A nanobody against a Desulfococcus phosphodiesterase

The target is RNA 2',3'-cyclic phosphodiesterase from Desulfococcus, or possibly one domain of it: MDRIRAFIAFKIPESVLCHIRSIQETLAAGGISMRWTPVENVHLTLKFLGDIRPTAVESIFEAMTGSVQAAFPLRFSAKGLGVFPGIHRPRVLWIGLKGDTALLIDLQRRLDVALEALGFAPELRSFKAHLTIGRARGPLNPQKLALLLASAGSAESPQFSVDKLILFQSELYPRGPIYTELKTAVLAG

The starting nanobody, numbered sequentially along its chain, is: QVQLQESGGGLVQAGGSLRLSCTVSGRTYSRYAMGWFRQAAGKGREFVAAMKWGSGSTYHTDSVKGRFTISKDSAKNTMYLQMNSLKPEDTAVYYCAHGFDDDGNPTEDDYDNWGQGTQVTVSS

In silico complex, binder last:
């Protein structure tokens, strides 16, 4: 019985990925050692599904399509660097989003409700729109990190739109995950 | 700090079953994942299975899919690994791991607290 690991996300356009690569390079040159996210793997995640049966793909796609019905493409720019869970114990480095974030939160909520009907537990915490760009390898100096994040995080990416909500398969390999697009729901308006 | 206590390892014949337990205590992240890793003699530590604690979403490495099941008892702060249809190549020290739950990555680097390990030996 095959199970696949899946998540639902928007892809990020190349111009924004180039911006992100520049930020990663700046932070690395500043002495921040992280496991950097390959920019082709950067995505705006709305829901992680975990291990699913391939037979669930069609019902998940129907939930995605229903959730984006009548939604217009969403517009953002990427700006501002932060860490989860916080500066004193950083594990995840992210860049924030500006723009249609209220609409994105509403979309994520509708998606979460639709997927709950299929047996996927809802996310109980507030959704925060962000793009993960690196993960900590070990402890980092909080004061040095805060200064570098403020400096590198002042740059704003070009404005971009997302209009394709994608169901991805994720396969874990020693060099990192490989993502395959299974289904696409279009935000046409 | 987070403390992790594994139990349930032992010797079992091929085709048999074991259930490992890992109890979590101490201060945890507000959003965390738990995982099982294993290390066979002379090899590196490898991912077995993981669970996002809040949502309960799980995933397993390909070699154990269908045979191993990760689960939890939130009231006891305990994670389990049910191992069925055991094979000699499953012989290893099994480690419980705890880390911040970032969406999507079950690599060893995602975990910053580890148990001491419990031996599982599968005889042919």
């Amino acid at each position: 019985m095959d199970r696949i690991r899946a998540f639902i996300a928007f892809k990020i356009p190349e111009s924004v990925l180039c911006h992100i690569r520049s930020i990663q390079e700046t932070l690395a040159a500043g002495g921040i050692s992280m496991r950097w996210t390959p920019v082709e793997n950067v995505h705006l995640t709305l829901k992680f599904l975990g291990d699913i049966r391939p037979t669930a793909v069609e019902s998940i796609f129907e939930a995605m399509t229903g959730s984006v019905q009548a939604a217009f493409p969403l517009r953002f720019s990427a700006k501002g660097l932060g860490v989860f869970p916080g500066i004193h114990r950083p594990r995840v480095l992210w860049i924030g989003l500006k723009g249609d974030t209220a609409l994105l939160i509403d979309l994520q909520r509708r998606l979460d409700v639709a997927l709950e009907a299929l047996g996927f537990a809802p996310e109980l915490r507030s959704f925060k729109a962000h793009l993960t760009i690196g993960r900590a390898r070990g402890p980092l100096n909080p004061q040095k990190l805060a200064l570098l994040l403020a400096s590198a995080g002042s740059a704003e990416s070009p404005q971009f739109s997302v209009d394709k909500l994608i169901l991805f398969q994720s396969e874990l390999y020693p060099r990192g995950p490989i993502y395959t697009e299974l289904k696409t729901a279009v935000l046409a308006g | 700090q987070v403390q992790l206590q594994e139990s349930g390892g032992g010797l079992v014949q091929a085709g048999g079953s074991l259930r490992l337990s890992c109890t979590v205590s101490g201060r945890t992240y507000s959003r965390y994942a738990m995982g099982w890793f294993r290390q066979a003699a002379g090899k590196g530590r490898e991912f077995v299975a993981a669970m996002k604690w809040g949502s309960g979403s799980t995933y397993h490495t390909d070699s154990v899919k269908g045979r191993f099941t990760i689960s939890k008892d939130s009231a006891k702060n305990t994670m389990y690994l049910q191992m069925n249809s055991l094979k000699p190549e499953d012989t290893a020290v099994y480690y419980c791991a705890h880390g911040f739950d970032d969406d999507g990555n079950p690599t060893e680097d995602d975990y910053d607290n580890w148990g001491q390990g419990t031996q599982v030996t599968v005889s042919s």

Every structure and binding outcome here is predicted by computation, and none has been measured.

The starting design serves as the template. The first step puts valine in place of its Ser30, glutamine in place of Ser57 and tyrosine in place of Asp110. Ser30 grazes the target's Arg125, Ser57 grazes its Phe48 and Leu49, and Asp110 forms a salt bridge with its Arg35. Predicted affinity falls sharply, and the changes are dropped. No reliable pose emerges, and the loss cannot be assigned to any one change.

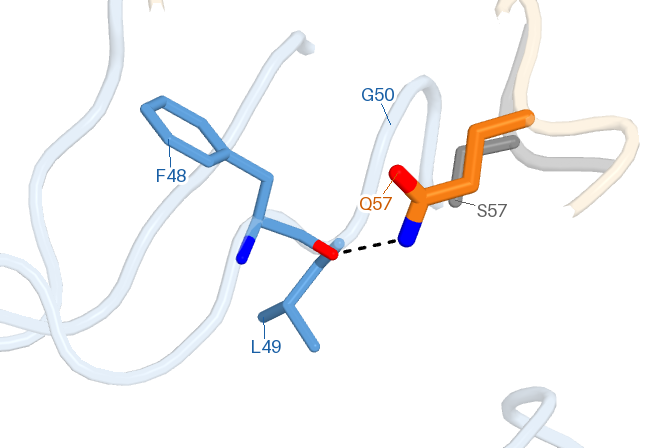
Glutamine in place of Ser57 near target Phe48, Leu49 and Gly50, with the old side chain gray, the new one orange and the target's residues blue. The close-ups each come from a single predicted structure, whose polar contacts are dashed; a bond that most other predictions lack is treated as absent in the text.

The second step tries methionine in place of Phe100, a CDR3 residue that rests against the target's Phe84, Pro85, Arg91 and Val92. The variant scores far below the template, and its placement is uncertain. Methionine is nonpolar too, so this patch probably favors the flat, rigid shape of the ring.

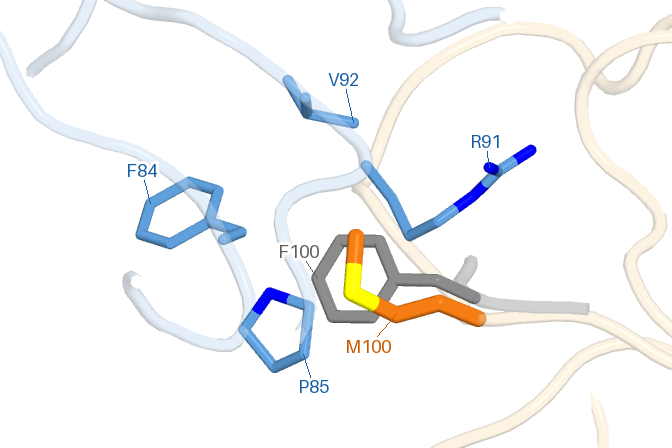
Methionine in place of Phe100, with target Phe84, Pro85, Arg91 and Val92.

Step three combines arginine in place of Ser30, tryptophan in place of Phe100 and asparagine in place of Asp103, which lies against the target's Phe48. Predicted affinity falls steeply, with no convincing pose. Tryptophan may be too large for the Phe100 site, but either companion change could be responsible.

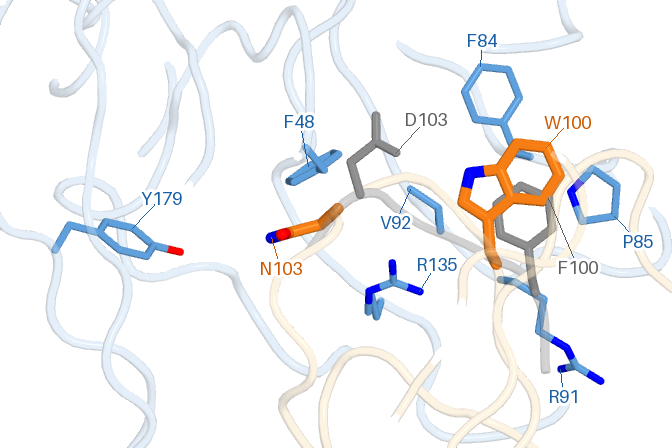
Tryptophan in place of Phe100 and asparagine in place of Asp103, with target residues including Phe48, Phe84, Val92 and Arg135.

Step four places isoleucine at Tyr29 in CDR1. The tyrosine lies against the target's Pro85, Arg89 and Arg91 and hydrogen-bonds to Arg89. This design scores well below the template and finds no dependable pose. An aromatic face can stack against proline and arginine, which a short, branched side chain probably cannot match.

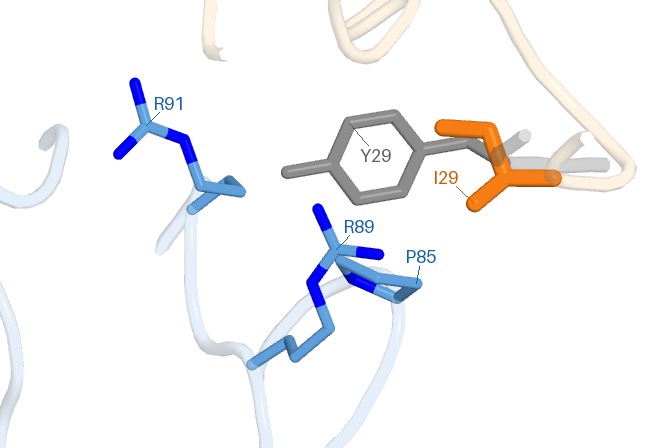
Isoleucine in place of Tyr29, with target Pro85, Arg89 and Arg91.

Step five brings glycine in place of Lys52, lysine in place of Ser57 and alanine in place of Asn105. Lys52 leans on the target's Phe48, while Asn105 only brushes its Arg5, Arg135, Leu172 and Pro177. There is a large fall in predicted affinity, and the complex is unresolved. Lost packing or an added lysine near an arginine-rich surface might contribute, but the effects cannot be separated.

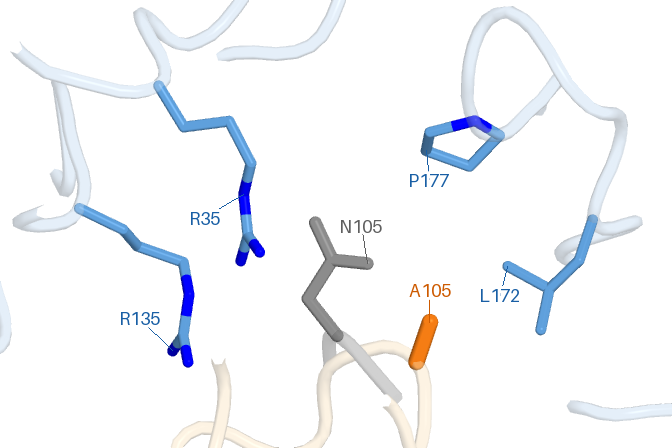
Alanine in place of Asn105, with target Arg35, Arg135, Leu172 and Pro177.

In step six, glutamate stands in place of Asp110, the partner of the target's Arg35. The result scores far below the template, without a trustworthy pose. The charge is conserved and the side chain is just one carbon longer, which suggests that the position of the carboxylate matters.

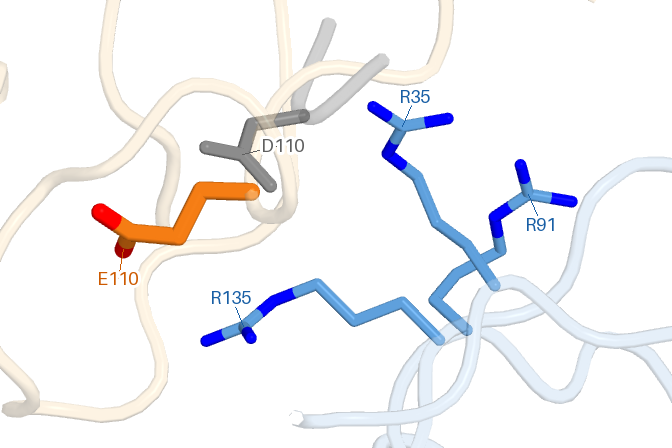
Glutamate in place of Asp110, with target Arg35, Arg91 and Arg135.

Step seven puts threonine in place of Asp103, beside the target's Phe48. Predicted affinity falls heavily, and no pose is well supported. The original contact does little to explain this, although aspartate may shape CDR3 or complement the positive charge nearby.

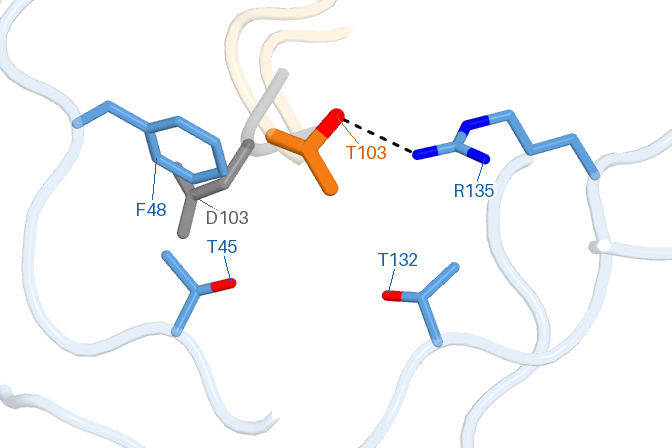
Threonine in place of Asp103, with target Thr45, Phe48, Thr132 and Arg135.

Step eight tests asparagine in place of Asp101, a CDR3 residue with no consistent target contact. The variant scores far below the template and cannot be placed reliably. Contacts offer no explanation. Since the change keeps the size and removes the charge, longer-range attraction or an interaction within the loop may be involved.

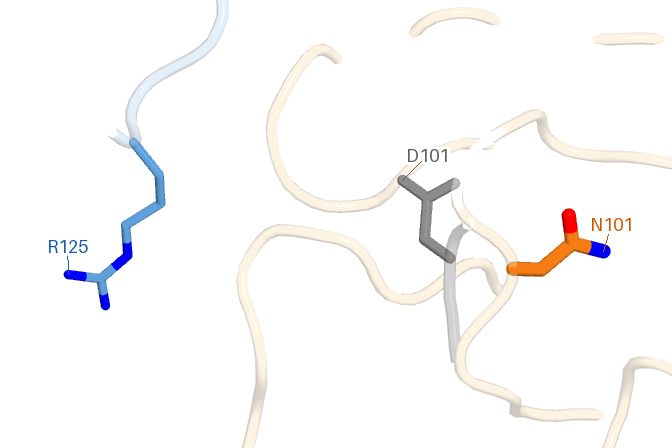
Asparagine in place of Asp101, with target Arg125.

Step nine joins arginine in place of Tyr29, serine in place of Asn105 and tyrosine in place of Asp112. That aspartate forms salt bridges with the target's Arg89 and Arg91, which Tyr29 also touches. Predicted affinity falls a long way, leaving the pose in doubt. Removing an acid and adding a base beside these arginines is plausibly unfavorable, though no change is tested alone.

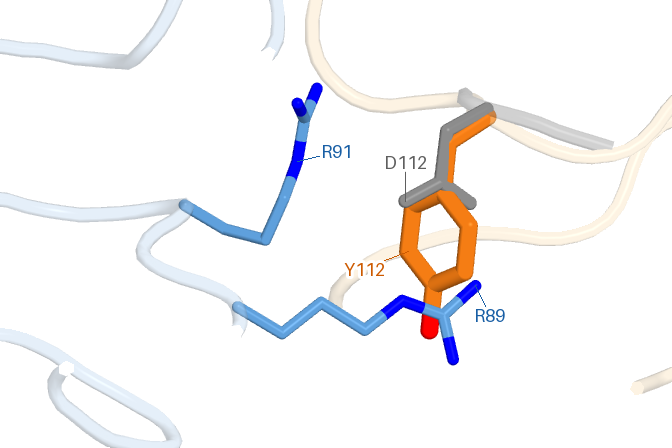
Tyrosine in place of Asp112, overlaid on the template's pose, with target Arg89 and Arg91.

Step ten isolates tyrosine in place of Asp110, the residue paired with the target's Arg35. It scores below the template, though less severely than the combination in step one, and gives no reliable pose. With both glutamate and tyrosine losing ground, the position appears to favor a short acid. The starting design is still the template.

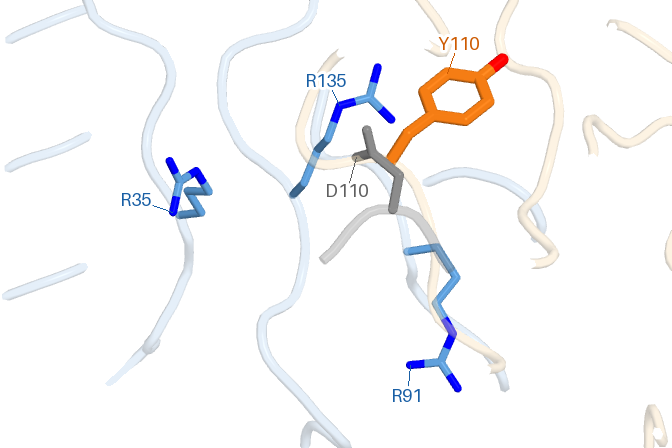
Tyrosine in place of Asp110, with target Arg35, Arg91 and Arg135.

Step eleven introduces glutamine in place of both Ser55 and Tyr59 in CDR2, and leucine in place of Asp109 in CDR3. Ser55 skims the target's Ala121, and Tyr59 rests on its Arg5. Asp109 packs and forms a salt bridge with target Arg35, while its backbone hydrogen-bonds to Arg91. Predicted affinity rises, and this design becomes the template. Gln55 lies against Ala121 and hydrogen-bonds to the backbone of target Phe48. Gln59 hydrogen-bonds to Arg5 and packs against it and Phe48. Leu109 gives up the salt bridge but keeps the packing and backbone bond. The long, polar glutamines may offset the lost charge, but the credit belongs to the set.

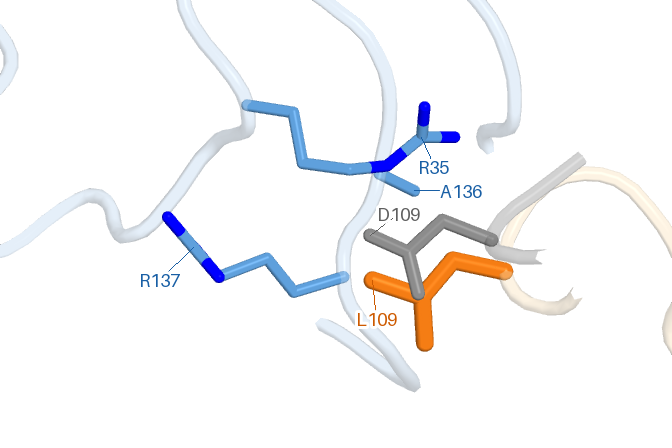
Leucine in place of Asp109, with target Arg35, Ala136 and Arg137.

Step twelve sets leucine in place of Pro106, which sits against the target's Leu172 in CDR3's part of the interface. The variant scores above the template and replaces it. Leu106 itself only brushes Leu172. Elsewhere, the binder's Asp102 gains hydrogen bonds to target His130 and Thr132, and its Lys65 settles against target Arg3. Hydrogen bonds from binder Thr107 to target Arg35 and from the Leu109 backbone to target Arg91 disappear. Removing proline's constraint probably lets the loop seat itself differently.

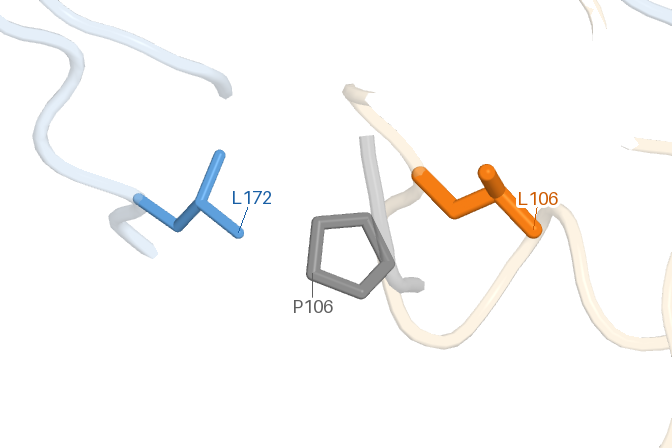
Leucine in place of Pro106, with target Leu172.

Step thirteen puts leucine in place of both Lys52 and Phe100, and arginine in place of Asp102. Lys52 still touches the target's Phe48, and Phe100 its Phe84 patch. Asp102 contacts target Val92, hydrogen-bonds to His130 and Thr132, and forms a salt bridge with Arg135. Predicted affinity falls sharply, no credible pose remains, and the template stays. Charge reversal beside Arg135 and loss of the ring are both plausible causes, but neither is isolated.

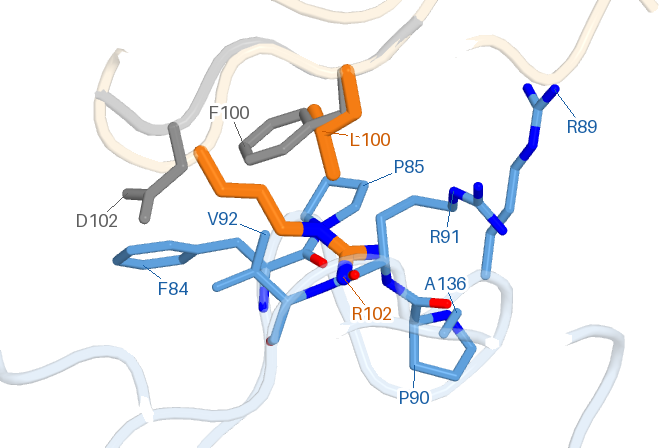
Arginine in place of Asp102 and leucine in place of Phe100, overlaid on the template's pose, with target residues including Phe84, Pro85, Arg91 and Val92.

Step fourteen tries arginine in place of Lys52, the neighbor of the target's Phe48. Predicted affinity rises, and the change is carried forward. Arg52 forms a salt bridge with target Glu123, probably helped by its longer reach and broad charged tip. The binder's Gln59 gains packing with target Gly50 and loses it with Arg5, and Asp102 meets target Phe84. Backbone hydrogen bonds from binder Thr58 and His60 to target Asp51 are lost, and binder Arg31 comes near the like-charged target Arg125, so the gain involves a trade.

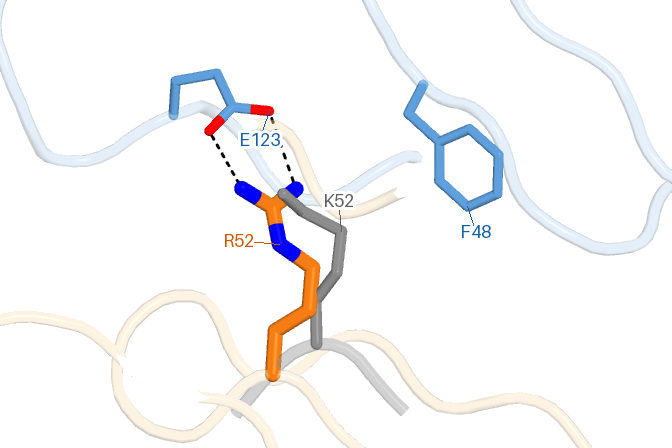
Arginine in place of Lys52, with target Phe48 and Glu123.

Step fifteen uses glutamine in place of Tyr29, still lying against the target's Pro85, Arg89 and Arg91. The design scores far below the template and is set aside. Gln29 keeps only Pro85, while the binder's Asp102 leaves target Phe84 and regains its bond to Thr132. Together with the isoleucine result, this suggests that the arginines favor a broad aromatic surface.

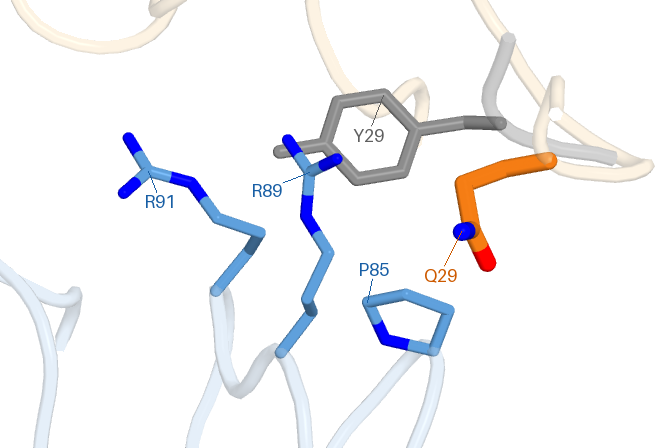
Glutamine in place of Tyr29, with target Pro85, Arg89 and Arg91.

Step sixteen puts isoleucine in place of Ser30, at the fringe of the target's Arg125. Predicted affinity falls, and the template is kept. Ile30 makes no lasting contact. The binder's His60 recovers its backbone bond to target Asp51, but Asp102 and Thr107 lose their packing with target Phe84 and Leu172, respectively. The cause is unclear, though a bulky nonpolar group with no partner may disturb CDR1.

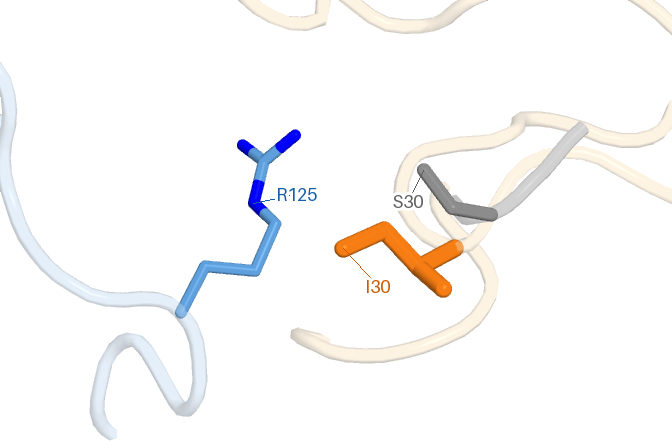
Isoleucine in place of Ser30, with target Arg125.

The best design is the template from step fourteen, carrying Arg52, Gln55, Gln59, Leu106 and Leu109. It scores far above the starting nanobody, and its interface is predicted with confidence. Its sequence is: QVQLQESGGGLVQAGGSLRLSCTVSGRTYSRYAMGWFRQAAGKGREFVAAMRWGQGSTQHTDSVKGRFTISKDSAKNTMYLQMNSLKPEDTAVYYCAHGFDDDGNLTELDYDNWGQGTQVTVSS

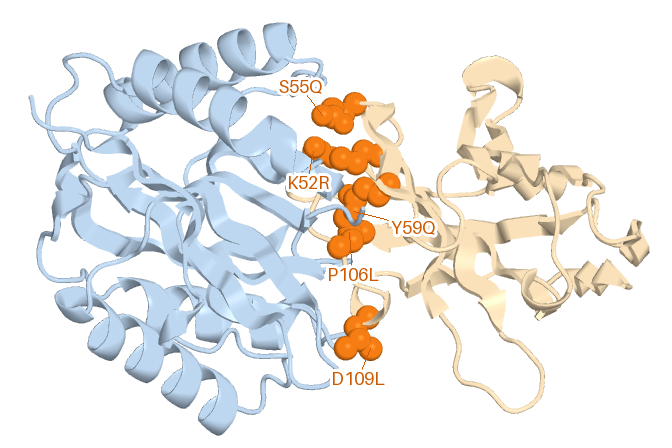
The whole final complex, with the target pale blue, the binder pale orange and the side chains that differ from the start as orange spheres.

The predictions favor a binder that meets this arginine-rich surface with aromatic rings and precisely placed acids. Binder Tyr29 lies against target Pro85, Arg89 and Arg91, and Phe100 covers target Phe84, Pro85, Arg91 and Val92. Binder Asp110 pairs with target Arg35 and Arg135, Asp112 pairs with Arg91, and Asp102 hydrogen-bonds to His130. Asp101 and Asp103 also appear worth keeping.

Around that core, the predictions favor arginine at binder position 52 to reach target Glu123, and leucine over proline at 106. They also favor, as a set, glutamines at 55 and 59 that hydrogen-bond to the target's Ala121 backbone and Arg5 in the final model, with leucine at 109 against Arg35. They weigh against giving up either ring, lengthening Asp110, neutralizing CDR3 acids other than Asp109, and putting isoleucine at position 30. Even changes that preserve size or charge can carry a large predicted cost.